The target is a BLUF domain-containing protein from Comamonadaceae: MSSPALECFFYHSVLADGQDAGCVSDIIRTARRFNAEHDITGVLVFDGEHFCQYLEGPAGPLGQLIGRLMMDPRHQGFMPLIHQPLQSPRRYAGWSMAFALLDDSAVLAPLLERDADTALGYLEEIQCKLDMA

The starting binder is a nanobody (VHH) of 123 residues: QVQLQESGGGLVQAGGSLRVSCAASGRTLKDLITAWFRQAPGKEREFLAAMPNERFTAYGDSVRGRFTISRDYAKNSVDLQLDGLRPEDTAVYYCAARPLRPSDPDSGNEVYWGQGTQVTVSS

The predicted pose of the binder on its target:
């Protein structure tokens, strides 16, 4: 029997009006704990206003996480771009949740206009510029 | 400012099917993120399925392959088809929604819940 089926999920969103950007540290801490427990890996990118997040992991726990993300009031404008079987090795193996904070909202702005076919490629293009922790 | 009304619950034998519906008023489904949850006595509320307005779907592990979420824009409802029902599916089924894009910064983050509809699966 093969291991549990792996999927990936990619979305962007915007920090909700009235939320303090300080909530991001709590989001990361909680995400790292949940993801490590459930074999989920990924990256969260934030520029002071916009989020994008790529997640990969077993379909069951990932589905549970997606449901939580969709209903989380700390962000708005939730736009999923990719949800599919993982067809290649993990992009973020070893990272329960890598985090990158950008100081220029122009870096993420192109994602808001891209479709699924090009969005992940754009993330890869900027990945070398990300100071992940 | 969004009201949700579930219907379609009832008693069904194991292996049977039901369709539950959630009629939304106050906003069109195009402007809503919608999801289904359930809660059995003594348990935490469980995520079942969600659907954003781009036809993406997500399912909880316990219901993948058995439940199907869909939308009916003419009725402004989000439906959940429950197939292969088991006694452990017995619960109150709740619809939830939140605006995709708030029209008012102060009120746009709210999650709206219906009152629930009871589904009981007998063995």
């Amino acid at each position: 029997m093969s291991s549990p089926a792996l999927e990936c999920f990619f979305y962007h969103s915007v920090l909700a009006d009235g939320q303090d950007a300080g909530c991001v540290s709590d989001i990361i801490r909680t995400a790292r704990r949940f993801n490590a427990e459930h074999d989920i890996t990924g990256v969260l990118v934030f520029d002071g206003e916009h989020f994008c997040q790529y997640l990969e992991g077993p379909a069951g726990p990932l589905g549970q996480l997606i449901g939580r993300l969709m209903m989380d009031p700390r962000h708005q404008g939730f736009m999923p771009l990719i949800h599919q079987p993982l067809q290649s090795p993990r992009r973020y193996a070893g990272w329960s949740m890598a985090f990158a904070l950008l100081d220029d909202s122009a870096v993420l702005a192109p994602l808001l206009e891209r479709d699924a076919d090009t969005a992940l490629g754009y993330l890869e293009e900027i990945q070398c510029k990300l100071d992940m922790a | 400012q969004v009201q949700l009304q579930e219907s379609g619950g009832g008693l069904v034998q194991a292996g049977g099917s039901l369709r539950v519906s959630c009629a939304a008023s106050g906003r069109t489904l195009k402007d809503l993120i919608t999801a289904w949850f359930r809660q059995a006595p003594g348990k935490e509320r469980e995520f079942l399925a969600a659907m954003p307005n781009e036809r993406f779907t997500a399912y909880g592990d316990s219901v993948r392959g058995r439940f199907t979420i869909s939308r009916d824009y003419a009725k402004n409802s989000v439906d959940l088809q429950l197939d292969g029902l088991r006694p452990e599916d017995t619960a109150v089924y709740y619809c939830a929604a939140r605006p995709l894009r708030p029209s008012d910064p102060d009120s746009g983050n709210e999650v709206y819940w219906g009152q629930g509809t009871q589904v009981t699966v007998s063995s």

The site spans a helical stretch of the target from Ala59 to Met71, the loop that follows through Phe78, and strand residues including Phe9, Pro80 and His83. The nanobody meets it with its three CDR loops and part of its framework. Residues are numbered sequentially along each chain, not by an antibody scheme. Every structure and outcome here comes from computation, with no laboratory measurement behind it.

## Design 1: Glu54 and Arg98

Changing Glu54 to Asp and Arg98 to Lys is computed to be favorable relative to the start. Position 54, in CDR2, has no stable contact with the target in either form. In CDR3, Lys98 does what the arginine does: it hydrogen-bonds to the backbone of target Met70, Asp72 and His75 and lies against target Met71. The binder's Val111 also comes to rest on that methionine.

Backbone carbonyls at the end of a helix are good partners for a positive group, and lysine's compact tip may fit them more neatly, although neither change is tested alone. Both are carried forward, and this design becomes the current lead.

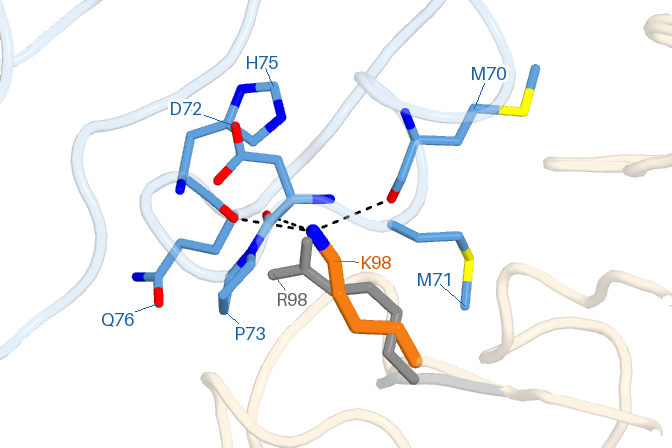
Arg98 to Lys beside target Met70, Met71, Asp72 and His75, with the old side chain in gray, the new one in orange and target residues in blue. Each close-up shows one of several predicted models, with close polar atoms joined by dashes; only those that persist from model to model count as bonds in the text.

## Design 2: Asp31

With Asp31 changed to Arg in CDR1, predicted affinity falls. Neither side chain holds a contact with the target, and the only gain is between the binder's Pro52 and target Phe78. The contacts do not explain the loss, though reversing a charge could affect the loop's shape or its electrostatic surroundings. Asp31 stays.

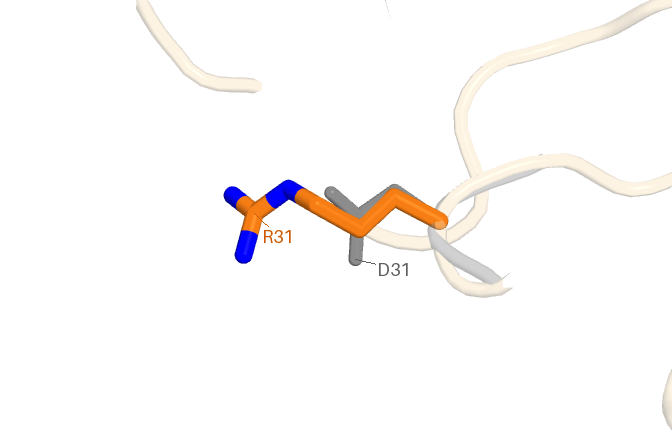
Asp31 to Arg, with no target residue near enough to be drawn.

## Design 3: Leu100 and Ser107

Leu100 to Pro together with Ser107 to Asp, both in CDR3, is computed to be strongly unfavorable. Position 100 keeps its backbone-to-backbone hydrogen bond with target Gly77, and position 107 stays clear of the target. Proline restricts the backbone and aspartate adds a charge, so either could disturb the loop, but this pair cannot show which matters. Neither is kept.

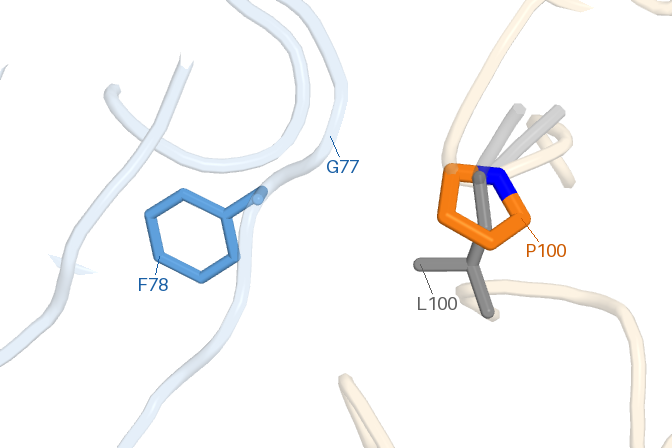
Leu100 to Pro near target Gly77 and Phe78.

## Design 4: Leu100 and Ser103

When Leu100 to Pro is paired with Ser103 to Thr, predicted affinity falls sharply. The bond to target Gly77 again survives, and position 103 makes no lasting contact before or after. Farther away, the binder's Ile33 loses target Met70, and its Phe56 loses target Leu81 and Ile82. Suspicion falls on the proline, which this design shares with the previous one. The current lead stands.

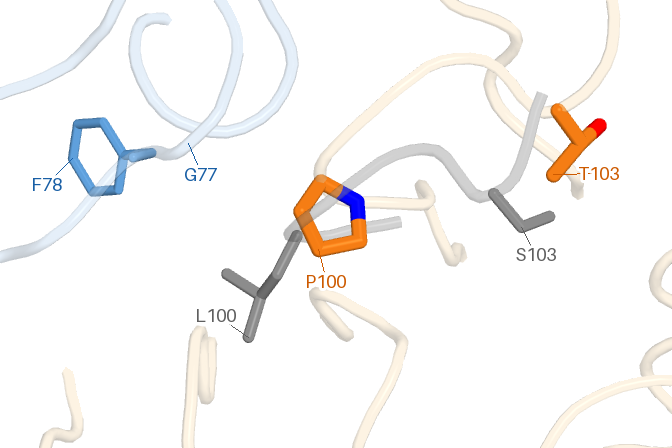
Leu100 to Pro and Ser103 to Thr, with target Gly77 and Phe78.

## Design 5: Phe56

Changing Phe56 to Asn in CDR2 is computed to be highly unfavorable. In the current lead, the ring lies along the target strand at Pro80, Leu81, Ile82 and His83. With asparagine, no reliable binding pose is predicted, so there are no new contacts to compare. A small polar amide probably cannot replace the broad nonpolar face that covers this strand. Phe56 is retained.

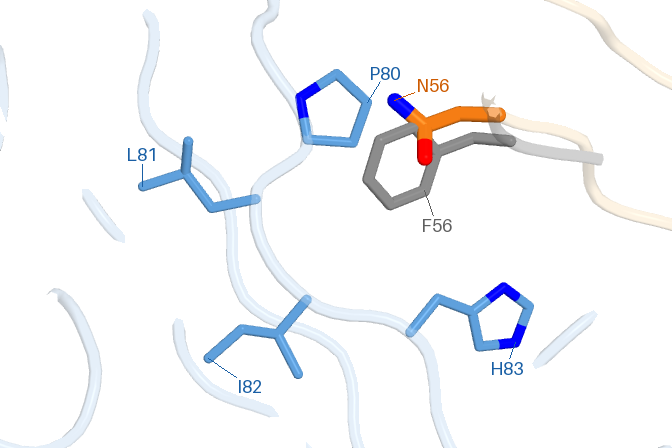
Phe56 to Asn beside target Pro80, Leu81, Ile82 and His83.

## Design 6: Asn53 and Asn109

Predicted affinity falls on changing Asn53 to Thr in CDR2 and Asn109 to Asp in CDR3. Thr53 settles against target Pro80, which the asparagine only brushes. Asp109 trades glancing contacts around the target's loops for packing on its Gln76 and a hydrogen bond to its Gly77 backbone. The binder's Leu100 and Arg101 also reach target Met79.

However, the binder's Lys98 loses its packing on target Met71 and its bonds to target Asp72 and His75. The new contacts apparently do not make up for that loosened grip, and both changes are dropped.

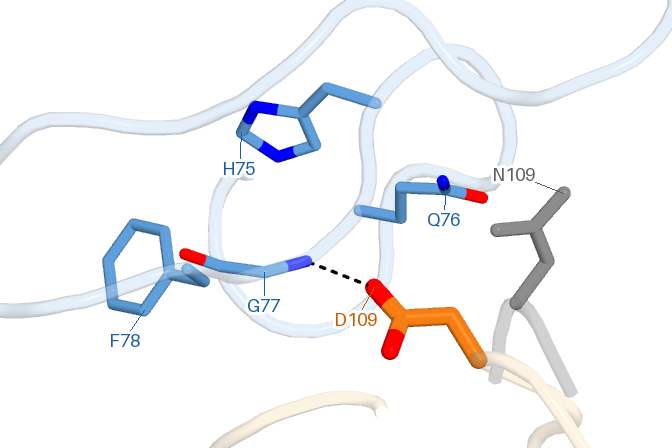
Asn109 to Asp near target His75, Gln76, Gly77 and Phe78, with the old binder laid onto the new pose.

## Design 7: Pro52

Pro52 to Leu, in CDR2, raises predicted affinity. The proline touches target Met70 and Pro80, whereas the leucine keeps only Pro80. The binder's Ile33 gains target Met71, and its Asp61 gains a backbone hydrogen bond to target Gln64. In exchange, the binder's Phe56 leaves target Ile82, and its Thr57 and Arg64 lose hydrogen bonds to target His83 and Ala59, respectively.

With such mixed gains and losses, the cause is uncertain. Leucine may free the backbone while preserving a nonpolar contact, letting the nanobody sit better against the helix. This design becomes the current lead.

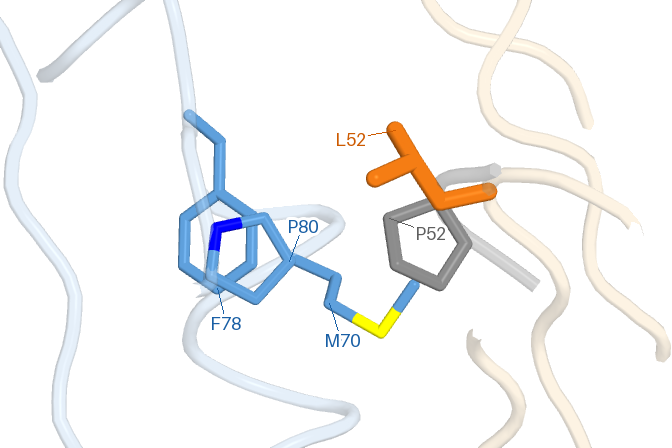
Pro52 to Leu among target Met70, Phe78 and Pro80.

## Design 8: Asn53 and Leu100

The combination of Asn53 to Asp and Leu100 to Pro is computed to be unfavorable. Position 53 is out of steady contact either way. Pro100 loses the backbone hydrogen bond to target Gly77 and merely grazes target Gln76 and Gly77. That loss may contribute, but earlier proline designs fare poorly with the bond intact, so it is unlikely to be the whole explanation. Neither change is adopted.

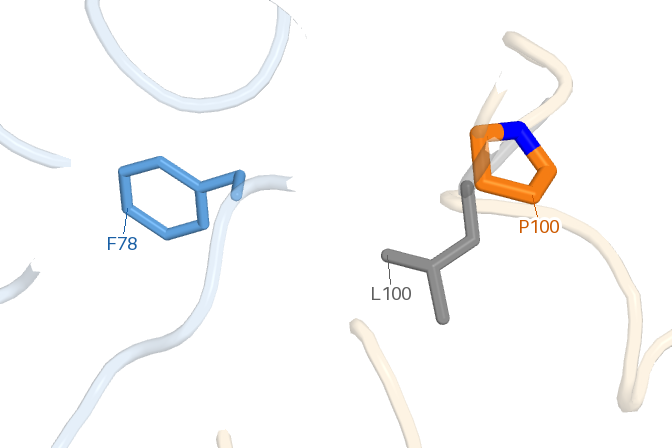
Leu100 to Pro next to target Phe78.

## Design 9: Lys30

Lys30 to Arg, in CDR1, leaves predicted affinity about the same. Neither residue engages the target, and the positive charge is conserved. The binder's Ala50 slips off target Met70 at no evident cost. The current lead keeps its lysine.

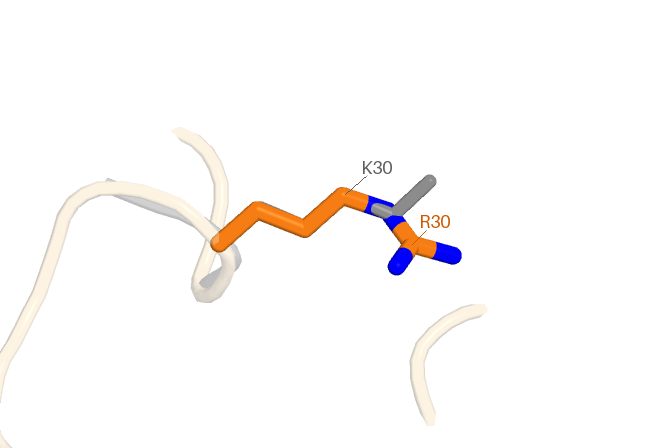
Lys30 to Arg, with no target residue close enough to appear.

## Design 10: Ala96 and Leu100

Changing Ala96 to Lys and Leu100 to Ile in CDR3 is computed to be roughly neutral. The longer Lys96 rests on target Met71, which alanine scarcely reaches, and Ile100 preserves the backbone bond to target Gly77. Position 100 therefore seems to tolerate another aliphatic residue, while the added packing brings no net gain in this pair. The current lead is unchanged.

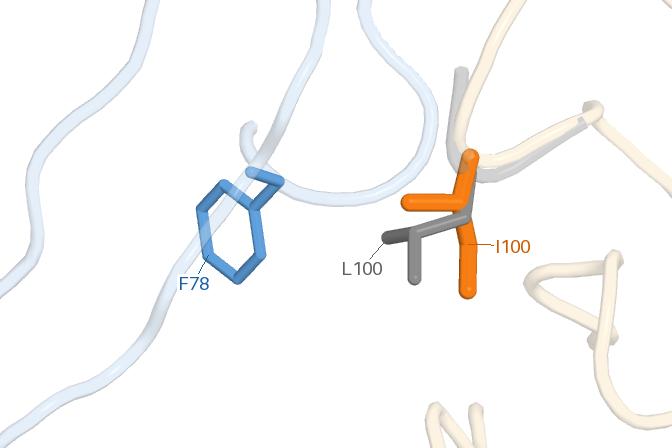
Leu100 to Ile beside target Phe78.

## Design 11: Ser107 and Gly108

Predicted affinity holds about steady with Ser107 to Asp and Gly108 to Ile in CDR3. Asp107, like the serine, makes no stable contact, while Ile108 reaches target Asp17, which glycine does not. The binder's Asn109 bonds to that aspartate's backbone, its Leu100 meets target Phe78, and its Val111 meets target Pro73.

These contacts may be too peripheral to matter, and neither change is kept. The tolerance of Asp107 here points further toward proline as the difficulty in design 3.

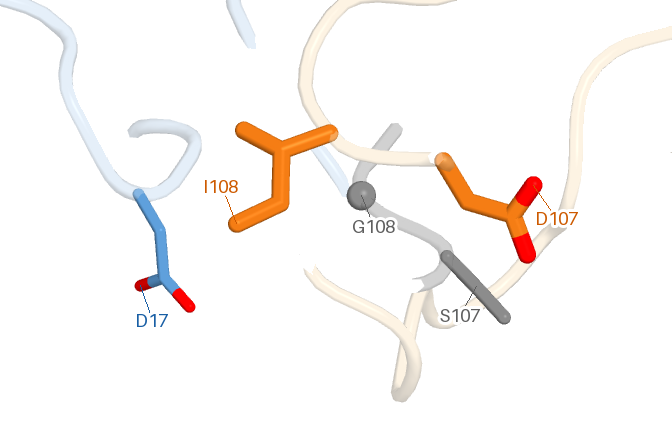
Gly108 to Ile and Ser107 to Asp, with target Asp17.

## Design 12: Asn109 and Val111

Asn109 to Gln with Val111 to Ala, both in CDR3, brings a steep fall in predicted affinity. In the current lead, Asn109 lies against target Ala16 and hydrogen-bonds to the backbone of target Pro73 and His75. Glutamine, one carbon longer, holds none of these contacts. The pose shifts, and Ala111 packs on target Met71, which valine only skims.

The binder's Ile33 and Ala35 lose that methionine, and its Lys98 loses target His75. Its Phe56, Thr57 and Pro102 gain contacts with target Ile82, His83 and Gly77, respectively, apparently without compensating. The amide's reach may be critical, though the alanine could share responsibility. Both changes are discarded.

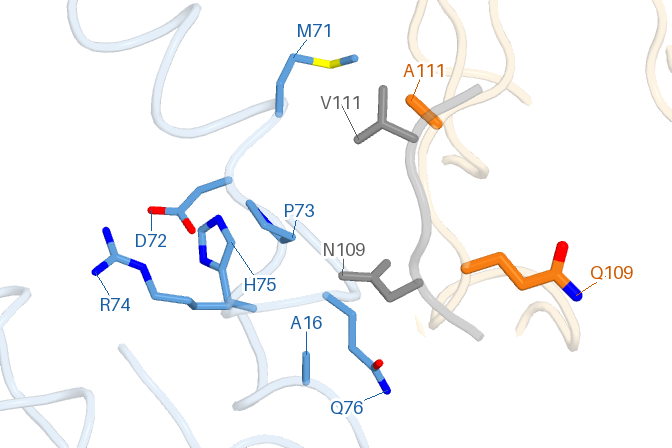
Asn109 to Gln and Val111 to Ala near target Ala16, Met71, Pro73 and His75.

## Design 13: Leu52 and Lys98

Changing Leu52 to Tyr and Lys98 to Asp is computed to be very unfavorable. The tyrosine extends beyond leucine's contact with target Pro80 to reach target Phe9, Ile66 and His83. Asp98 gives up all the lysine's backbone bonds and its packing on target Met71, and only brushes target Phe78. As the pose shifts, the binder's Ile33 and Ala35 move from target Met71 to target Pro80 and Met70, respectively, and its Phe47 leaves target Gln64.

A carboxylate cannot donate hydrogen bonds to carbonyls, which makes Asp98 a likely cause, but the bulky tyrosine may also displace the nanobody. The current lead remains.

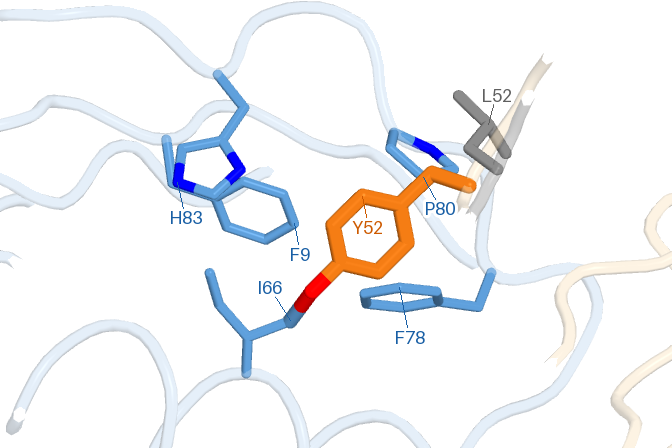
Leu52 to Tyr among target Phe9, Ile66, Phe78, Pro80 and His83, with the old binder laid onto the new pose.

## Design 14: Leu100

With Leu100 to Pro as the only change, predicted affinity falls. The backbone bond to target Gly77 persists, so the contacts offer no explanation. This design does isolate proline as a liability, perhaps because its ring constrains CDR3 in a way that leucine and isoleucine do not. Leu100 stays.

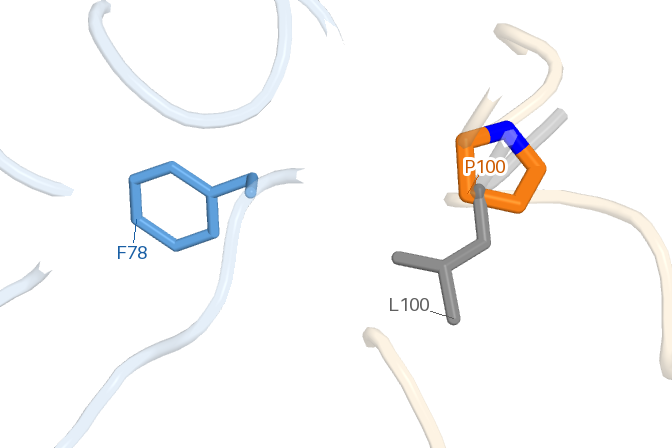
Leu100 to Pro alongside target Phe78.

## Design 15: Ser103

Ser103 to Thr alone is computed to make essentially no difference. Neither small hydroxyl side chain has a steady partner on the target. This supports proline as the main problem in design 4, although that design builds on an earlier lead. The threonine is not carried forward.

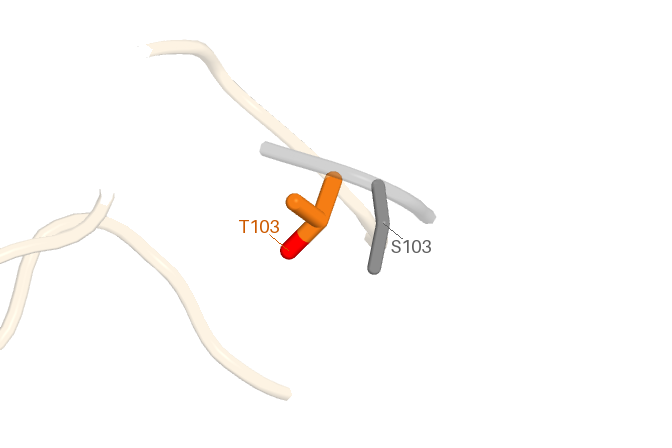
Ser103 to Thr, with no target residue within drawing range.

## Design 16: Ala50 and Lys98

Predicted affinity falls markedly when Ala50 is changed to Asp in CDR2 and Lys98 to Met. In the current lead, Ala50 sits against target Met70, while Lys98 bonds to the target backbone and packs on its Met71. The variant yields no trustworthy pose. Aspartate would press a charge against a nonpolar side chain, and methionine resembles lysine in length but lacks its hydrogen-bonding tip. Either could be damaging, and neither is kept.

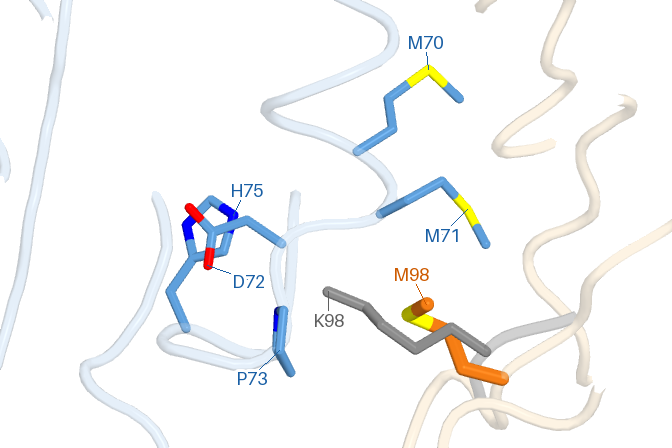
Lys98 to Met near target Met70, Met71, Asp72 and His75, with the variant laid onto the earlier design's pose.

## The resulting binder

The best design overall is design 7, which carries Pro52 to Leu, Glu54 to Asp and Arg98 to Lys. Its interface is modelled with confidence, and its predicted affinity is far above that of the start.

Its sequence is: QVQLQESGGGLVQAGGSLRVSCAASGRTLKDLITAWFRQAPGKEREFLAAMLNDRFTAYGDSVRGRFTISRDYAKNSVDLQLDGLRPEDTAVYYCAAKPLRPSDPDSGNEVYWGQGTQVTVSS

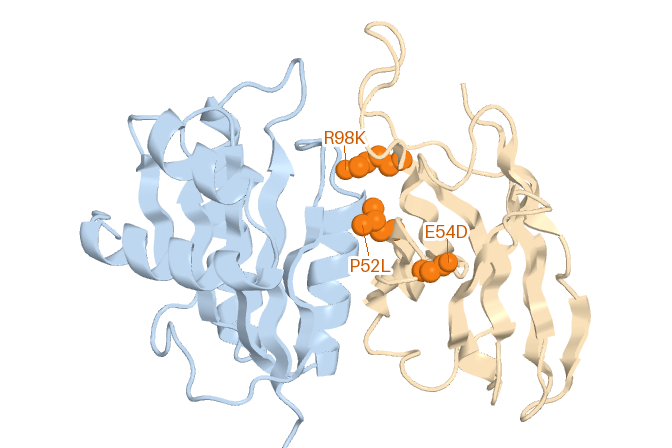
The whole final complex, with the target in pale blue, the binder in pale orange and side chains that differ from the start as orange spheres.

## What the target favors

The predictions favor nonpolar cover for the target's Met70 and Met71, supplied by the binder's Ile33, Ala35, Phe37 and Ala50, with its Phe47 and Ala58 farther along the helix. They also favor a large hydrophobic side chain at binder position 56, where phenylalanine finally spans target Phe9, Ile66, Met70, Pro80 and His83. Beside it, leucine is preferred to proline at position 52.

At the end of the helix and in the following loop, the target offers backbone partners for hydrogen bonds. These appear to suit a long, positive donor at binder position 98, a short amide at 109, and leucine or isoleucine at 100, whose backbone pairs with target Gly77.

The clearest changes to avoid are Phe56 to Asn, Leu100 to Pro and Asp31 to Arg, each computed to be unfavorable alone. Asp or Met at 98, Asp or Gln at 109, Asp at 50 and Tyr at 52 are suspect, but appear only in paired changes. Extra contacts at the rim bring no predicted gain here, and designs that loosen the hold of Lys98 on the target backbone consistently lose predicted affinity.